Designing a minibinder against a Micrococcales HAD domain protein

A tryptophan on a loop is the landmark of this site on the target, a HAD domain-containing protein from Micrococcales. A 70-residue minibinder faces it with two helices. All structures and binding effects described here are computational predictions, not measurements.

Target sequence: MGAPWWFLDVDGVINAFPPPVAGTAWTYRSVEVPAAGRVYAVTVAAELLAGLWAVHRSGLAEIVWCTTWGDDARDNLAPALGLPDWPVTPYPDDLVCSPLPGWTSAPWWKTEAISRWLDDEPRPYVFTDDDLVPEVADELRARHPGLPAALLRPGTTPGLTAQELAEVERFLDAHGGAEW

Starting binder: MDEEEIIKKELKEIQKEINYILWKLKHGLKEFIHNNSDEDDVIEATKDYKKAKDYLKDYFVEIYEEFKKK

Predicted structure:
């Protein structure tokens, strides 16, 4: 069994919105990212980027973009931030999903995308998303009851915090592969 | 391609457009907050963003429910 999956959102997780002005030891900077024929300002913590790299290099998790940025996260954002080449969850293109949790009776598109990924290759997993409402967490647990999950909902400001990153790392250590 | 398949394709395109509009509104709010120190103005801009989000929800739900009835 491979390392746990980490389904990673961009906006409100990596991209702080708005950036914190006080009360954090982390160093935030603005990076211009070309995407979809435009240039977007992204505010990220250097310490978060270093933490993501450490997880990647150690093999503690296999990180997967799960974001409305889609392929731009892999093709434009990651290079601009100096992040590795990570795969992207496909948008489910064979059904009409809810754009955000609870807009319709249909599943949120991220819930469906993640569930399909886990059906194909079940592993313990992390999902970090500022739209991860309790109903989404309940749905994921109900659809995948045998899979350990860390389901974290960062505040859009400041995005993923040092405490939340540490929580992710503790989960990944506890479920990080060989339990022989 | 039958009528149901055409409508389903249009709904999928609309939800992608809604996500793009929401992304633009969110970044516009970010820029406004960055350029403004007045807490009351920030609160009002955040409220306006939430209202715009609700309008997009109402629009999509109306179309989705009409599709579901067919």

That tryptophan is target W103, initially contacted by binder I18 and L22 on helix 1 and K57 and F60 on helix 2. Substitutions are always in the binder. Each mutant is built from and compared with the best so far, the working design.

1. The predicted binding verdict for K53Y is an improvement. On helix 2, the lysine only grazes target L100 and W103, whereas tyrosine packs against both and hydrogen-bonds to W103. A ring with a polar tip seems to suit this greasy patch, even though binder N19 and L22 each lose a packing contact. K53Y joins the working design.

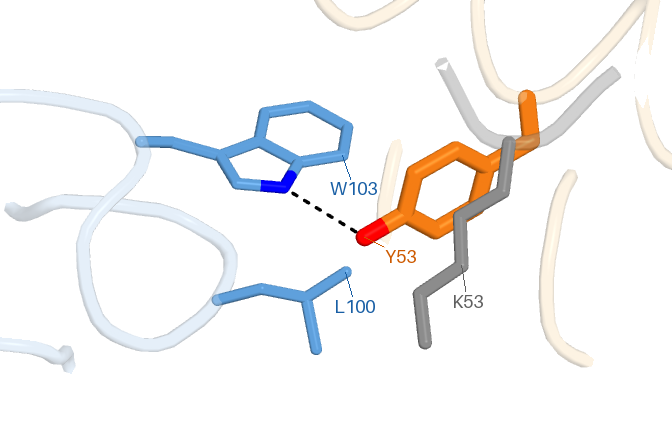
K53Y beside target L100 and W103, with the old side chain gray, the new one orange and target residues blue. Throughout, dashed lines are the polar contacts of just the one model drawn; some don't hold up in repeat predictions, and the text doesn't count them.

2. With L56S and K57V together, the modelled complex weakens greatly. On helix 2, L56 brushes target W103 and K57 packs against it. The mutant has no reliable placement on the target. Shortening both side chains may uncover the tryptophan, but their effects can't be separated.

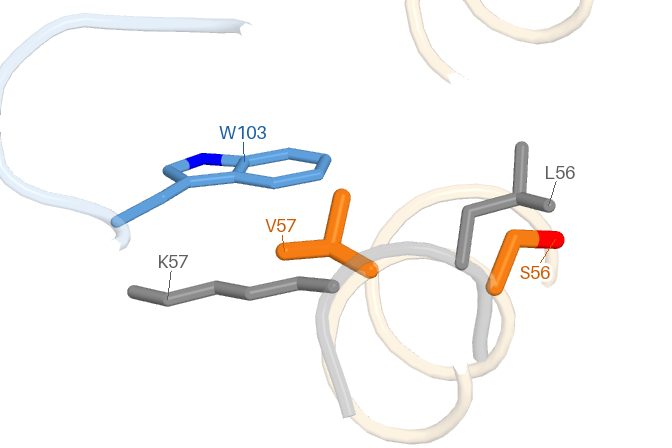
L56S and K57V near target W103, overlaid on the earlier pose.

3. The mutant with Y53F and Y64H is predicted to bind far more weakly than the working design. Y53 hydrogen-bonds to target W103, while Y64, further along helix 2, packs on target V96, T104 and A106 and hydrogen-bonds to S105. No dependable pose emerges. Both tyrosine hydroxyls are gone, and either substitution could be responsible.

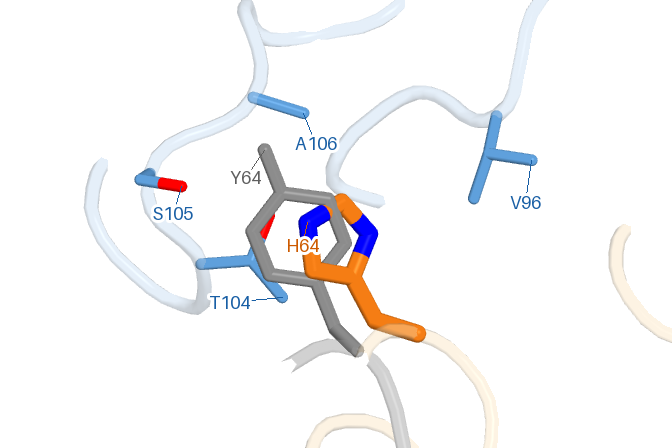
Y64H with target V96, T104, S105 and A106.

4. Carrying V61E, the binder is expected to attach much less firmly, and its position becomes uncertain. V61 on helix 2 makes only glancing contact with target W103 and T104, which hardly explains the loss. Perhaps a charge is poorly tolerated in this spot.

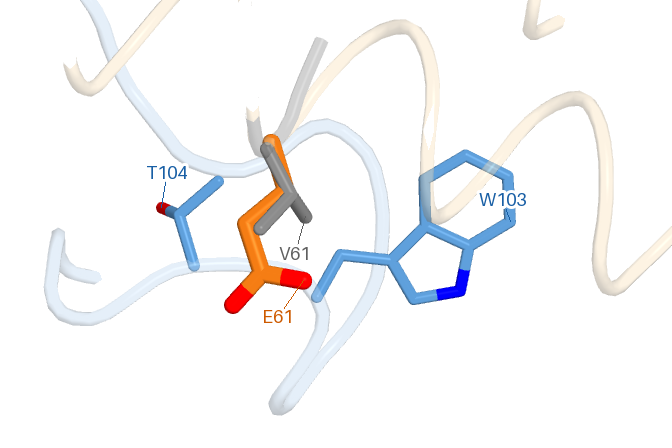
V61E near target W103 and T104.

5. V61F raises a flag for a large predicted affinity loss. Again there is no trustworthy pose, so hydrophobicity alone isn't enough beside target W103 and T104. Since glutamate and phenylalanine are both bigger than valine, limited room could explain both results.

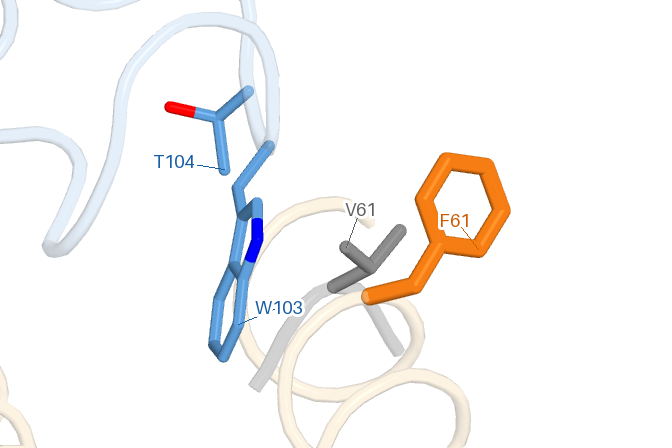
V61F near target W103 and T104, overlaid on the earlier pose.

6. For N19T, the computed verdict is a gain. This helix 1 position keeps its hydrogen bond to target Y91 and trades packing on P99 for T68 and W109. Threonine offers a methyl group alongside its hydroxyl, which plausibly fits these partly polar, partly aromatic surroundings. Binder K12 and Y20 each give up a contact, but N19T is carried forward.

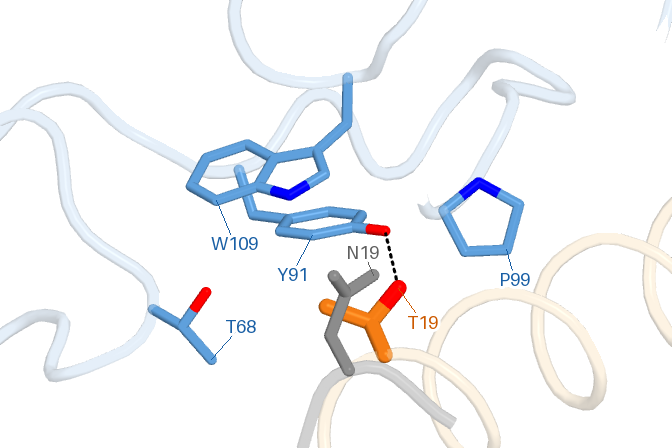
N19T among target T68, Y91, P99 and W109.

7. With L11I and F60M, predicted binding is much worse, and no convincing pose remains. L11 on helix 1 rests on target V96, and F60 on helix 2 covers target P99, W103 and T104. Flexible methionine may replace a flat ring poorly, but the altered branching at position 11 could matter too.

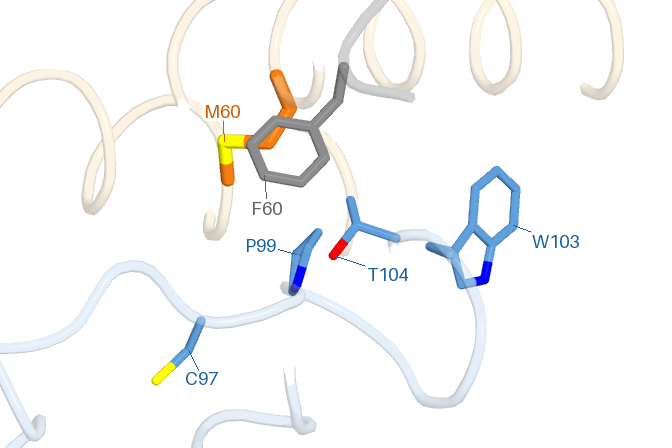
F60M with target C97, P99, W103 and T104.

8. Owing to K57P, the predicted complex weakens sharply. The lysine lies against target W103, and the mutant can't be placed with confidence. Proline removes that long side chain and lacks the backbone NH a helix needs, so damage to helix 2 is a likely contributor.

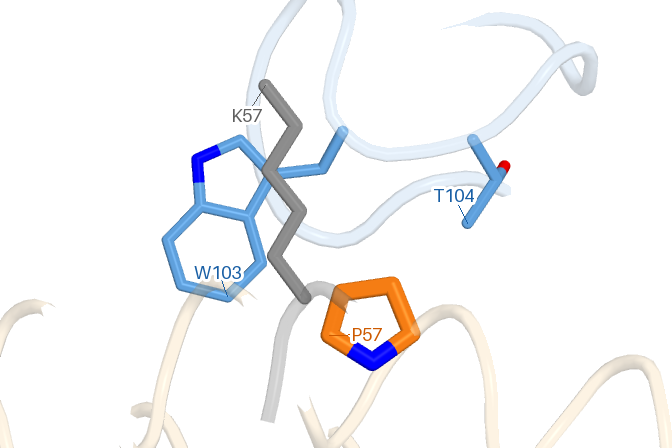
K57P near target W103 and T104.

9. The H27Y mutant is computed to bind far more weakly than the working design. On helix 1, histidine hydrogen-bonds to target D11 and packs on D11, Y40 and W69. Tyrosine instead bonds to the backbone of target N15 and contacts A16, F17 and T156, while binder W23 gains target D11 and loses T68. The longer ring apparently can't occupy the histidine's niche, and its new partners don't compensate.

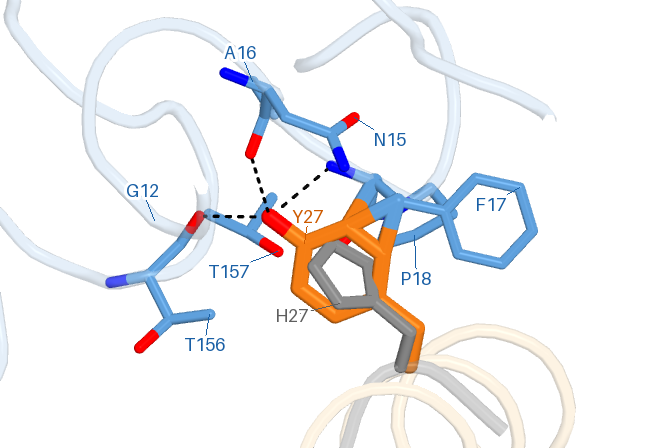
H27Y with target N15, A16, F17 and T156, the old binder overlaid on the new pose.

10. Carrying L22Y, the binder should hold on much less firmly, according to the prediction. The helix 1 leucine packs on target W103, but tyrosine moves to L100 and hydrogen-bonds to D131. Binder K26 gains a salt bridge to D131 as well, yet binder K16, I18 and T19 lose links to target D93, P99 and Y91, respectively. The extra bulk seems to unsettle contacts along the helix.

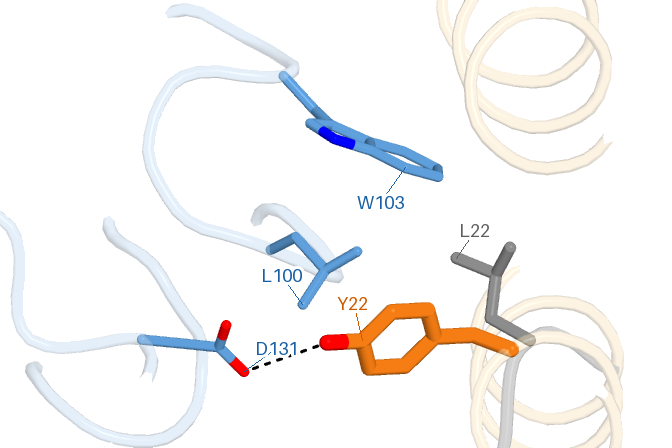
L22Y with target L100, W103 and D131.

11. Q15N is flagged as a predicted affinity loss. From helix 1, glutamine packs on target Y91 and C97, hydrogen-bonding to Y91 and the C97 backbone. The shorter asparagine only packs on P99. The pose shifts, and binder K12 and K16 lose polar links to target D94 and D93. Keeping the amide evidently doesn't preserve its geometry.

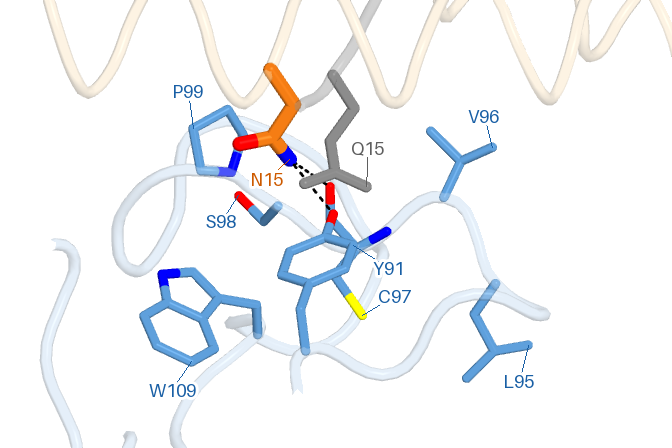
Q15N with target Y91, C97 and P99.

12. For K57E with V61S, the modelled verdict is a large loss, without a reliable pose. Both positions face target W103 from helix 2. Glutamate reverses the charge beside the ring, and serine removes hydrophobic surface. Crowding can't explain a smaller residue at 61, so either K57E is responsible or valine offers more than compactness.

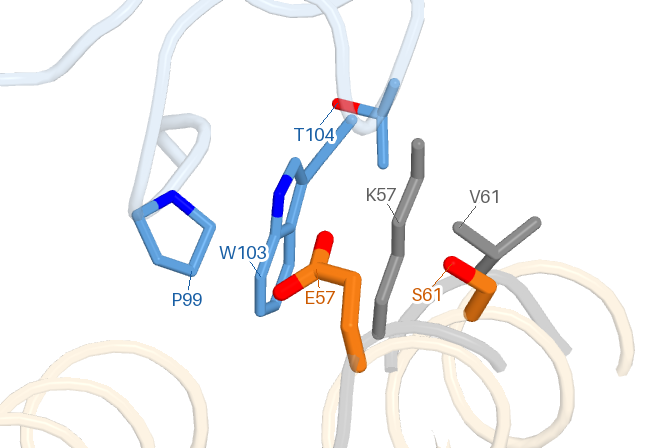
K57E and V61S near target P99, W103 and T104, overlaid on the earlier pose.

13. K12R leaves predicted binding worse. The helix 1 lysine lies along target D94, L95 and V96 and hydrogen-bonds to the D94 backbone. Arginine instead packs on Y91 and forms a salt bridge with D93. The pose shifts, and binder K16 loses its own bridge to D93, so the new charge pair looks like a swap that costs the loop packing.

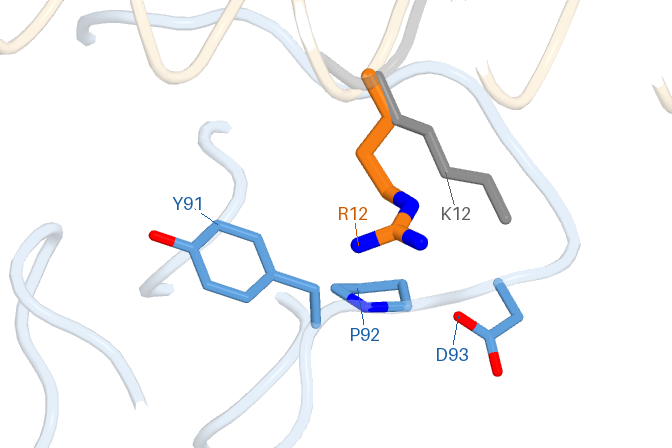
K12R with target Y91, P92 and D93, the old binder overlaid on the new pose.

14. With L56I, the computed complex weakens. On helix 2, isoleucine packs on target W103, which leucine only skims, and binder L22 gains contact with target L100. These contacts don't account for the result. Isoleucine's lower preference for helices is one possibility.

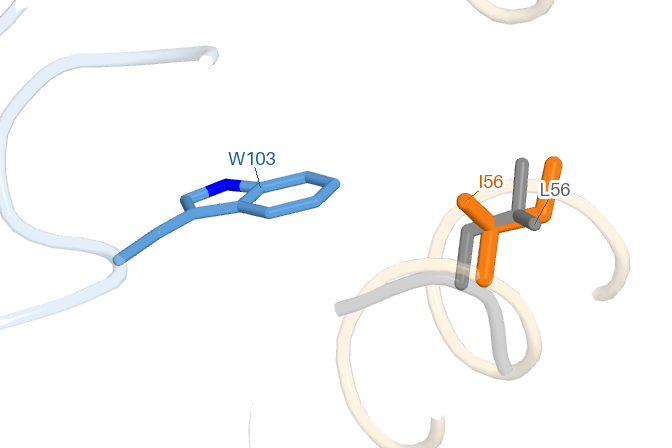
L56I beside target W103.

15. The mutant combining E31R and Y64L is expected to bind far more weakly than the working design. E31 on helix 1 only skirts the target strand at V39, Y40 and A41, while Y64 both packs and hydrogen-bonds around target S105. No credible pose is found. Losing the tyrosine is a reasonable suspect, but the charge reversal is untested alone.

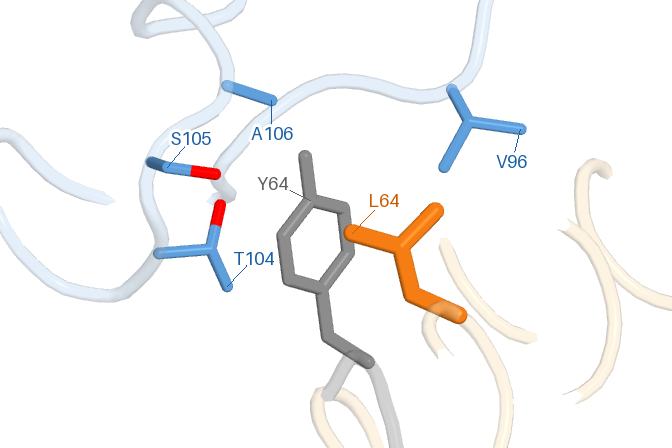
Y64L with target V96, T104, S105 and A106.

16. Carrying Q15M, the binder is predicted to attach less firmly. Methionine packs on target V96 but can't replace glutamine's hydrogen bonds to Y91 and the C97 backbone. Nearby packing reshuffles, with binder L11 losing target V96. As with asparagine, the missing polar anchor may be the problem.

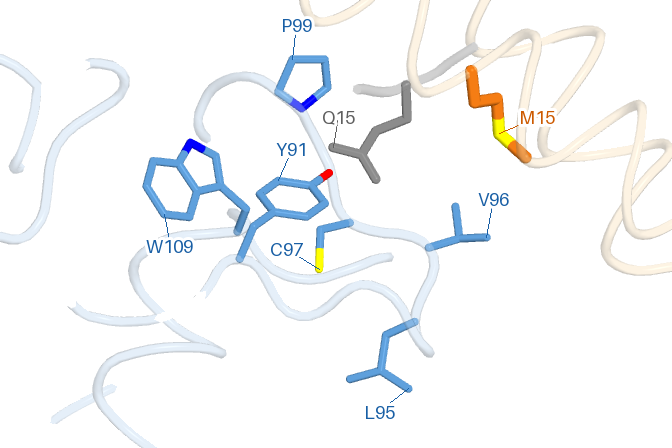
Q15M with target Y91, V96 and C97.

17. Q15S with E31N earns a flag for a large predicted affinity gain. Serine keeps the hydrogen bond to the target C97 backbone, and N31 turns a marginal contact into a hydrogen bond with the target A41 backbone. Both S15 and binder T19 now lack bonds to target Y91. Since asparagine and methionine at 15 both lose the C97 bond, that one may matter more. Neither substitution can be credited alone, and both are kept.

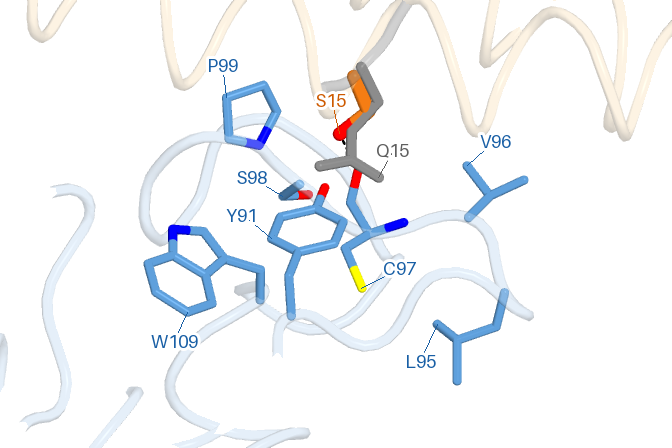
Q15S with target Y91, C97 and P99.

The best design overall carries Q15S, N19T, E31N and K53Y. It has a confidently modelled interface and is predicted to bind far better than the start.

Final binder: MDEEEIIKKELKEISKEITYILWKLKHGLKNFIHNNSDEDDVIEATKDYKKAYDYLKDYFVEIYEEFKKK

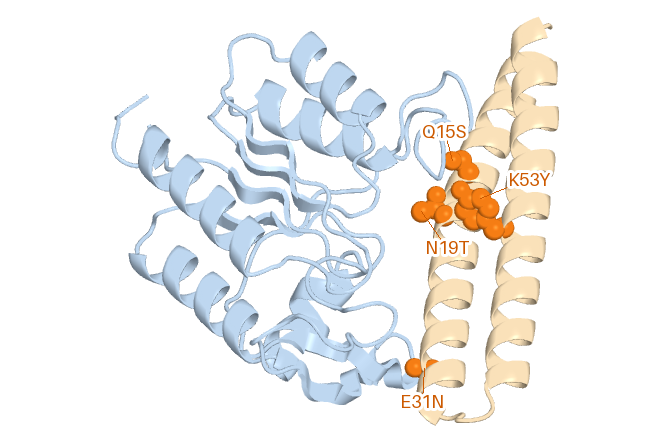
The final complex, with the target pale blue, the binder pale orange and side chains that differ from the start as orange spheres.

So what does this target want? Around its P99, L100 and W103, the predictions favor aromatic and aliphatic cover from binder I18, L22, Y53, F60 and the long chain of K57, with L56 and V61 left alone. Binder L11, K12 and Y64 enclose target V96, though the evidence for L11, F60 and Y64 comes only from paired substitutions.

Along helix 1, the predictions favor compact polar side chains: S15 and N31 reaching target backbone, T19 against target W109, and H27 bonding to target D11 alongside binder W23. Binder K16 and K26 supply salt bridges to target D93 and D130.

They argue against tyrosine at 22 or 27, larger residues at 61, proline at 57, arginine at 12, and replacements at 15 that lose the bond to target C97. An added contact is no guarantee of a predicted gain, so check what it displaces.